# Shaping a nanobody against the helix-turn-helix of Pedobacter DnaA

A tryptophan sits in the middle of this site, on a helix that also presents a tyrosine, an aspartate, a serine and a valine. The target is the helix-turn-helix region of DnaA, the bacterial replication initiator, from Pedobacter. The binder is a 120-residue nanobody. All structures and binding effects here come from computation, not measurement.

Target: MKNIKEYKSIKTYTADLQLSRLELITDFVVYEYKIDRAELFSRTRKRVISEARRKIAFLGRMFYNISGDIIAKYLHVNNEWICQLIYTAWDYVSVDKEYYEEIQKLMVKLQMYHNVTLKPLI

Starting nanobody: EVQLVESGGGLVQAGGSLRLSCAASGFTFSIVATYWYRQAPGKEREWVAAISRSGRLGYADSVKGRFTISRDNSKNTVYLQMNSLKPEDTAVYYCNVIELDDDFVITTYWGQGTQVTVSS

Here is the predicted structure of the unmutated complex.
């Protein structure tokens, strides 16, 4: 049986590194779903933007061990909302095969880019 | 210690019904995602049905409309109602729980399984 621990970072990062990781996840989600980055930080309730926020929070917390507080400040929402985003994504992953496969695909792609983009261009 | 005990399996004629139960100790079903899987001889284990932490339901295409997963939190039990059973439903059925703790760590538990045999 495959080890679930393969998907979770075991490192505790500084706040600056956590933000840097969160920016990488965000850039990837923006690219993958062809969304307007500025809308992520707006009050829009567009489905594609709401789903993107949820994926960023879920990937950041679950697989990169980024604190909920840092994610909440990053997305300009409170911690309770971040918990709701994560649990909502977990609900979808639990029962929706297409959503589960989409998350797995994103994780694989991020791990590949993580190995290549750990040294940012700047 | 987490324990999962399946029950309700048996021999049934095609077209019949069975209700499987998964009773849990060491956790509360209302805070976990719960799954039914099945494995026929010589085949890989396949997903059958799921109920999420919040109560959302999912089914494999092969069982949609015939099987129903449900949860009774007062009895800390998850059920699989299987109607219109077919010989191809013959398998060992497993209860599977995936727990997400308050640190968002995932832990997986499996029951020992219950045999379902559907005769033609």
């Amino acid at each position: 049986m495959k080890n679930i621990k393969e998907y979770k970072s075991i490192k505790t990062y500084t706040a600056d590194l956590q933000l840097s990781r969160l920016e990488l996840i965000t850039d990837f989600v923006v690219y993958e779903y062809k969304i307007d980055r500025a809308e992520l930080f707006s009050r829009t309730r567009k489905r594609v933007i709401s789903e993107a926020r949820r994926k960023i929070a879920f990937l950041g917390r679950m697989f990169y061990n980024i604190s909920g507080d840092i994610i909440a400040k990053y997305l300009h929402v409170n911690n309770e909302w971040i918990c709701q985003l994560i649990y909502t994504a977990w609900d979808y992953v639990s029962v929706d095969k297409e959503y589960y496969e989409e998350i797995q695909k994103l994780m694989v792609k991020l791990q590949m880019y993580h190995n290549v983009t750990l040294k940012p261009l700047i | 210690e987490v324990q999962l005990v399946e029950s309700g399996g048996g021999l049934v004629q095609a077209g019949g019904s069975l209700r499987l139960s998964c009773a849990a100790s060491g956790f509360t079903f209302s805070i976990v995602a719960t799954y039914w899987y099945r494995q026929a001889p010589g085949k890989e284990r396949e997903w059958v049905a799921a109920i999420s932490r919040s109560g959302r339901l999912g089914y494999a295409d092969s069982v949609k409309g015939r099987f129903t997963i449900s949860r009774d939190n007062s009895k800390n039990t998850v059920y699989l109602q299987m109607n219109s059973l077919k010989p191809e439903d013959t398998a060992v059925y497993y209860c599977n729980v995936i727990e997400l703790d308050d640190d968002f760590v995932i832990t997986t538990y499996w029951g020992q399984g219950t045999q379902v045999t559907v005769s033609s």

Numbering is sequential along each chain and follows no antibody scheme. At the start, the nanobody's CDR1 and CDR2 meet the target helix between Tyr87 and Val95, while CDR3 covers the target's Arg61, Met62, Ile86, Tyr87 and Trp90. Each step makes one substitution in the current lead, initially the starting nanobody.

## 1. A50S

Binder Ala50, in CDR2, rests against target Val95. Predicted binding under A50S is improved, and the variant becomes the current lead.

Ser50 hydrogen-bonds to the backbone of target Ser94, a bond that binder Tyr35 gives up, and binder Arg56 takes over the Val95 contact. A small hydroxyl side chain may be better placed than the tyrosine to serve that backbone.

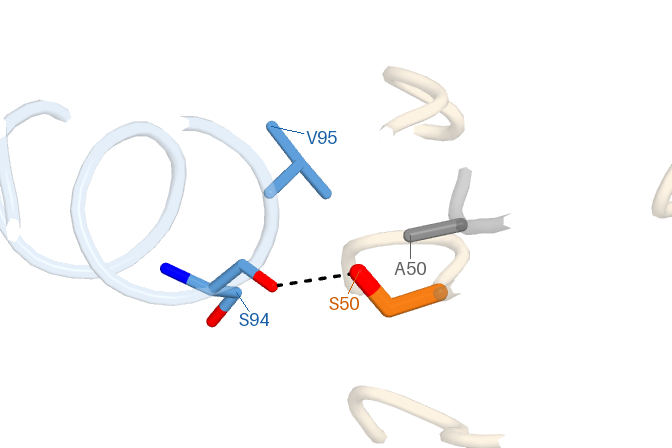
A50S beside target Ser94 and Val95, with the old side chain gray, the new one orange and target residues blue. Only one of the repeated predictions is pictured each time, with dashes for its possible hydrogen bonds; a bond that most other predictions lack is treated as absent in the text.

## 2. I106H

Binder Ile106, in CDR3, lies against target Met62 and Trp90. The computed call for I106H is that binding is sharply up, so it is carried forward.

His106 keeps both contacts and adds target Phe63 and Lys119. Its backbone hydrogen-bonds to Lys119, and its side chain to the backbone of Pro120 and Leu121. The pose shifts, bringing binder Val32 onto target Tyr87 and Trp90, and binder Thr108 onto target Ile122, while a few other contacts lapse. The imidazole probably succeeds by combining a flat packing face with nitrogens that engage the target's C-terminal tail.

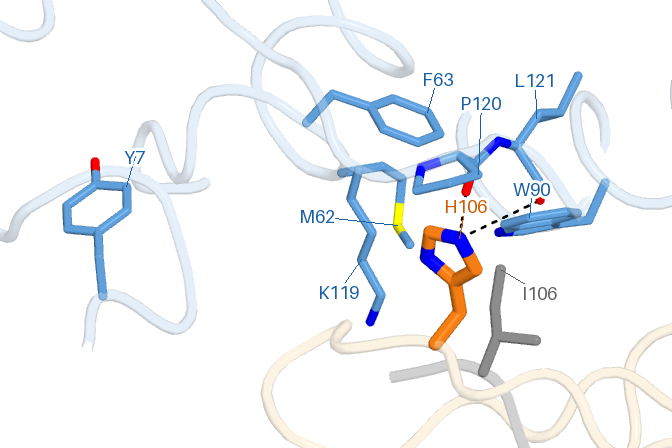
I106H among target Met62, Phe63, Trp90 and Lys119 to Leu121.

## 3. H106N

Binder His106 now links the target's Met62, Phe63 and Trp90 patch to its tail. For H106N, predicted affinity falls relative to the current lead, which stands.

Asn106 makes only a hydrogen bond to target Lys119. The pose shifts again and binder Val32 leaves its aromatic partners. Polarity without the ring appears insufficient.

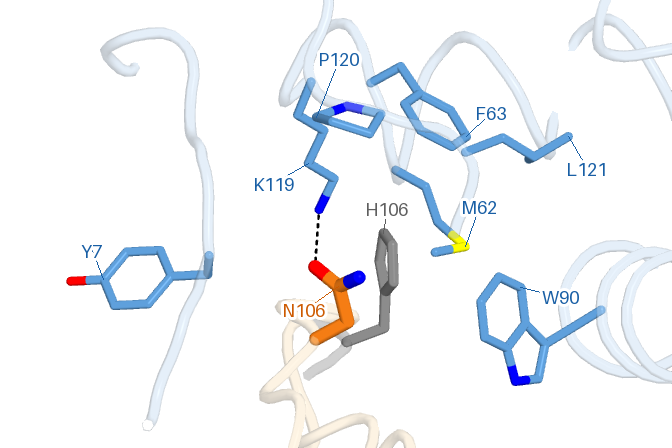
H106N with target Met62, Phe63, Trp90 and Lys119 to Leu121.

## 4. S54G

Binder Ser54, in CDR2, hydrogen-bonds to target Asp91 through both backbone and side chain. What S54G does to modelled binding is reduce it greatly, and serine stays.

Gly54 retains only the backbone bond, and the binder's Val32 and Thr108 contacts also disappear. The hydroxyl likely helps anchor the carboxylate, and glycine may loosen the loop too.

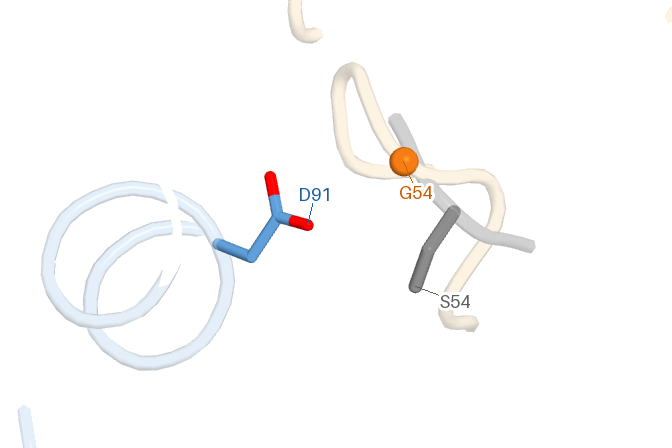
S54G next to target Asp91.

## 5. V105I

Binder Val105, in CDR3, only grazes target Lys119. V105I is predicted to lower affinity and is dropped.

Ile105 makes no closer approach, but neighbouring His106 loses its backbone bond to Lys119, and binder Val32 loses its packing. The extra bulk may disturb how the loop sits.

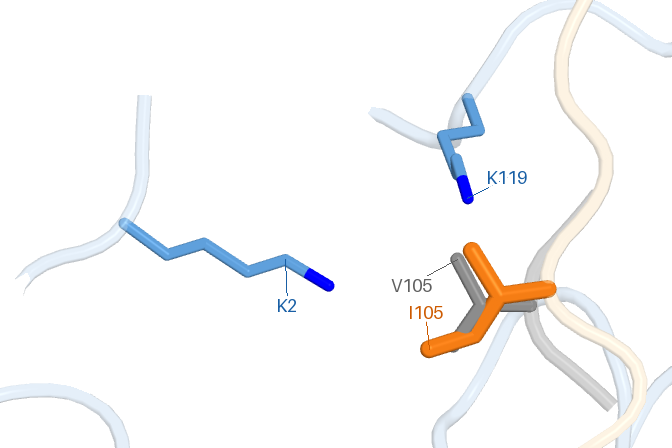
V105I near target Lys2 and Lys119.

## 6. F29L

Binder Phe29, in CDR1, has no lasting contact with the target. With F29L, binding is expected to decrease, so the current lead is unchanged.

Leu29 makes no steady contact either. Binder Asp103 gains a salt bridge to target Arg61, while the binder's Val32 and Thr108 contacts vanish. Direct contacts at position 29 cannot explain the result, though phenylalanine may support the shape of CDR1.

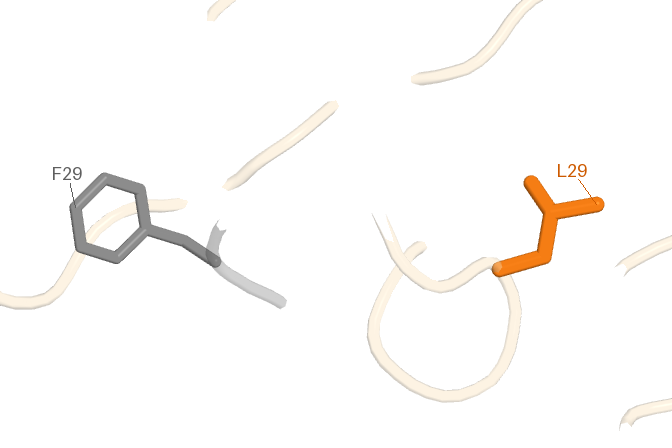
F29L, with the old binder laid onto the new pose and no target residue close enough to draw.

## 7. R56P

Binder Arg56, in CDR2, forms a salt bridge with target Asp91 and leans on Val95. Computed binding under R56P is severely impaired, and arginine is kept.

Pro56 merely brushes Val95, and binder Ser52 loses its own hydrogen bond to Asp91. Losing the charge and constraining the backbone could both contribute, and this substitution cannot separate them.

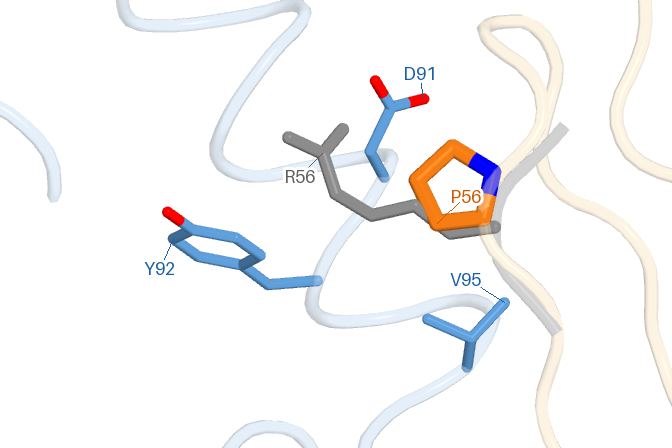
R56P with target Asp91, Tyr92 and Val95.

## 8. N96L

Binder Asn96, at the base of CDR3, scarcely reaches target Ile122. The prediction for N96L is that binding is up, and it joins the current lead.

Leu96 nestles against Ile122, with no other contact changing. A nonpolar side chain is presumably a better partner than an amide for this terminal isoleucine.

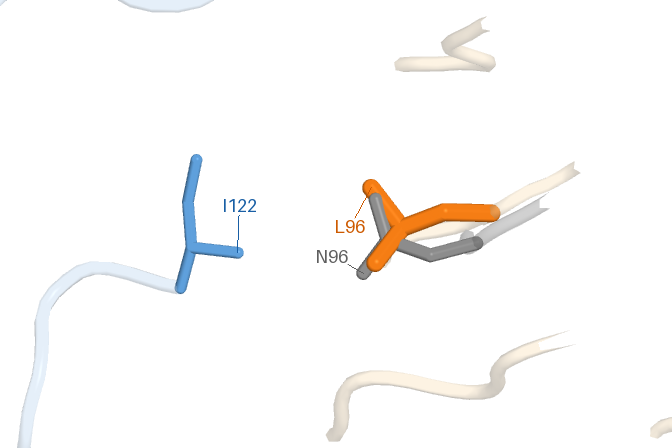
N96L beside target Ile122.

## 9. H106V

Binder His106 still touches target Met62, Phe63 and Trp90 and bonds to the tail. For H106V, modelled affinity falls, and histidine remains.

Val106 touches only Trp90, and binder Thr108 parts from target Ile122. Valine seems too short to span the patch, and its side chain cannot hydrogen-bond.

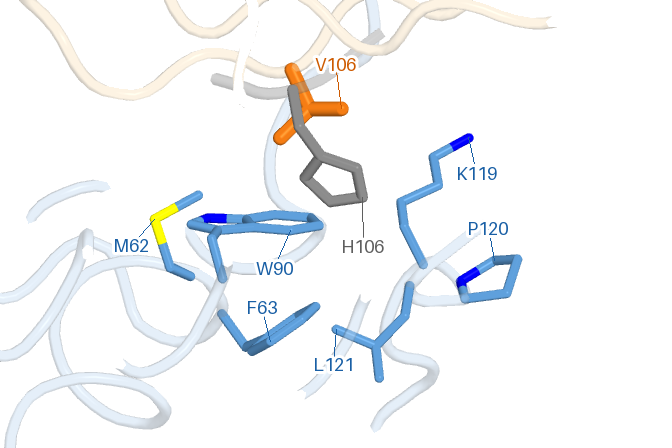
H106V among target Met62, Phe63, Trp90 and Lys119 to Leu121.

## 10. T34E

Binder Thr34, in CDR1, makes no persistent target contact. T34E does essentially nothing to predicted binding and is not adopted.

Glu34 also stays clear of the target, which probably explains why its charge is tolerated. Binder Arg53 gains a backbone hydrogen bond to target Asp91 without evident benefit.

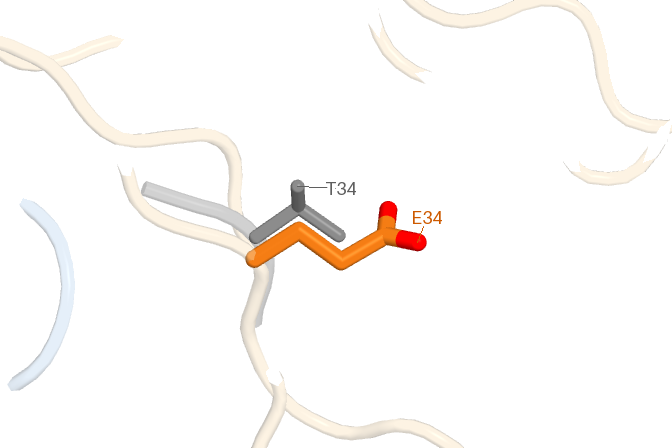
T34E, with no target residue close enough to draw.

## 11. L57F

Binder Leu57, in CDR2, sits at the fringe of target Val95. L57F keeps computed affinity about unchanged, and the current lead retains leucine.

Phe57 is just as peripheral, so the ring apparently finds no new surface to cover. Binder Arg56 loses its packing against target Asp91 and Val95 at no clear cost.

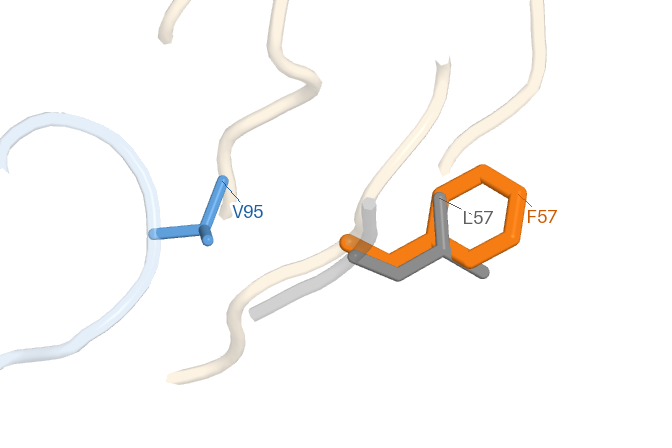
L57F near target Val95.

## 12. T108S

Binder Thr108, in CDR3, contacts target Ile122. With T108S, binding is expected to stay level, so the substitution is set aside.

Ser108, one methyl smaller, hardly meets Ile122, but binder Tyr37 now lies against it. That exchange may offset the loss.

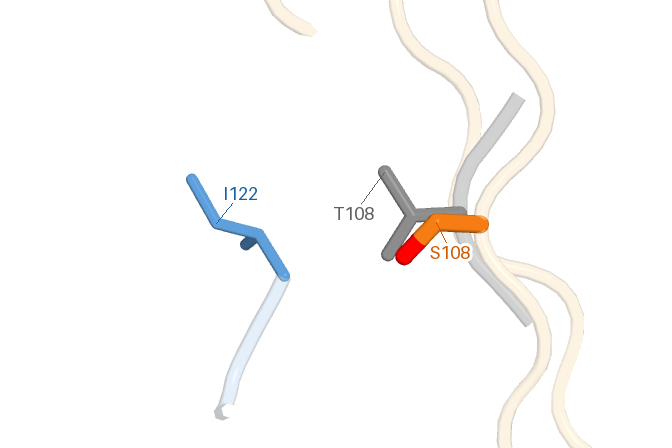
T108S beside target Ile122.

## 13. R53T

Binder Arg53, in CDR2, lies along target Tyr87. Predicted binding under R53T is impaired, and the current lead holds.

Thr53 leaves Tyr87 and only skims target Trp90 and Asp91. A salt bridge from binder Arg56 to Asp91 appears but does not compensate. Arginine's length and flat guanidinium likely suit the aromatic ring better than a short, branched side chain.

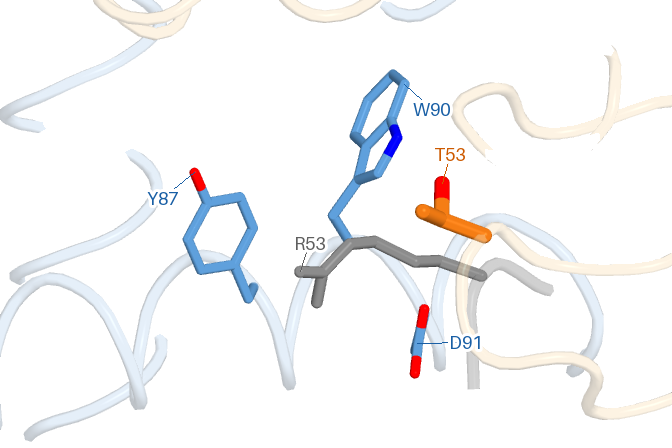
R53T with target Tyr87, Trp90 and Asp91.

## 14. L100R

Binder Leu100, in CDR3, fits against target Met62 and Tyr87. The modelled call for L100R is that binding is steeply down, and leucine stays.

Arg100 touches Trp90 instead. Two hydrogen bonds go as well, from the binder's Ser54 backbone to target Asp91 and from binder His106 to the target's Leu121 backbone. A long, charged side chain probably fits this nonpolar spot poorly and unsettles both loops.

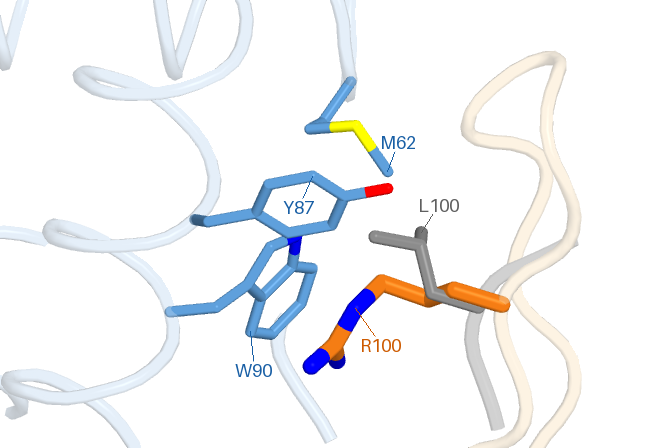
L100R among target Met62, Tyr87 and Trp90.

## 15. V32I

Binder Val32, in CDR1, meets the rings of target Tyr87 and Trp90. For V32I, predicted affinity stays level, and valine is retained.

Ile32 touches the same two rings. There seems to be room for the extra carbon but nothing further for it to reach.

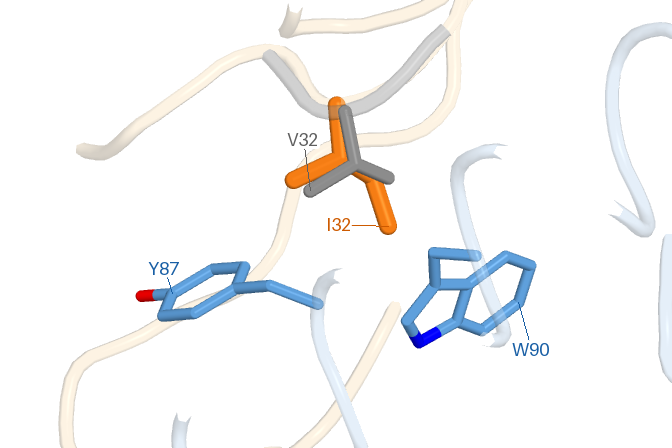
V32I against target Tyr87 and Trp90.

## 16. H106L

Binder His106 holds its contacts with target Met62, Phe63, Trp90 and the tail. H106L reduces computed binding and is not kept.

Leu106 touches only Met62 and Trp90, as the original isoleucine does. Binder Ala33 and Arg53 pick up Trp90, but the Val32 and Thr108 contacts are lost. Taken with isoleucine, asparagine and valine, this suggests that the position needs packing and hydrogen bonding together.

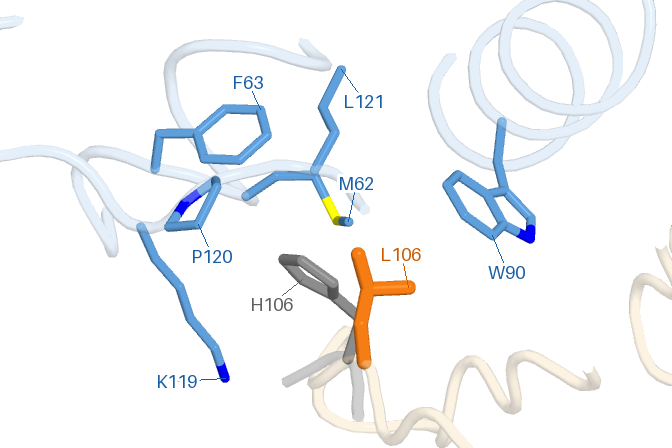
H106L with target Met62, Phe63, Trp90 and Lys119 to Leu121.

## The final design

The best design is A50S+N96L+I106H. It is predicted to bind far better than the starting nanobody, and its interface is modelled with confidence.

Final nanobody: EVQLVESGGGLVQAGGSLRLSCAASGFTFSIVATYWYRQAPGKEREWVASISRSGRLGYADSVKGRFTISRDNSKNTVYLQMNSLKPEDTAVYYCLVIELDDDFVHTTYWGQGTQVTVSS

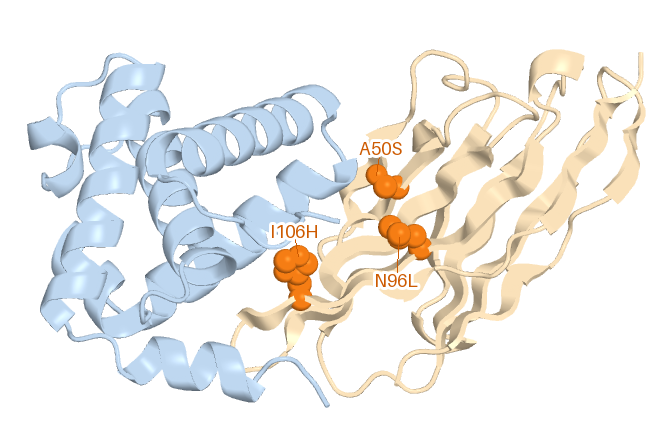
The whole final complex, with the target pale blue, the binder pale orange and the side chains that differ from the start as orange spheres.

## What this target wants

Around target Met62, Tyr87 and Trp90, the predictions favor close packing: leucine at binder position 100, valine or isoleucine at 32, and the long arginine at 53. Binder Ile98 and Phe104 also cover this region, though neither is tested. At 106 they favor histidine, the only residue tried that both covers the patch and bonds to the backbone of the target's tail. Target Ile122 is best served by a nonpolar partner, leucine at binder position 96.

Around target Asp91 and Ser94, the predictions favor hydrogen-bond donors in CDR2: serines at 50 and 54, alongside the untested Ser52, and arginine at 56.

They argue against arginine at 100, glycine at 54, proline at 56, threonine at 53, and aliphatic side chains or asparagine at 106. Positions 34, 57 and 108 tolerate the substitutions tried. Little contact is no guarantee of tolerance, however, since F29L and V105I both weaken predicted binding.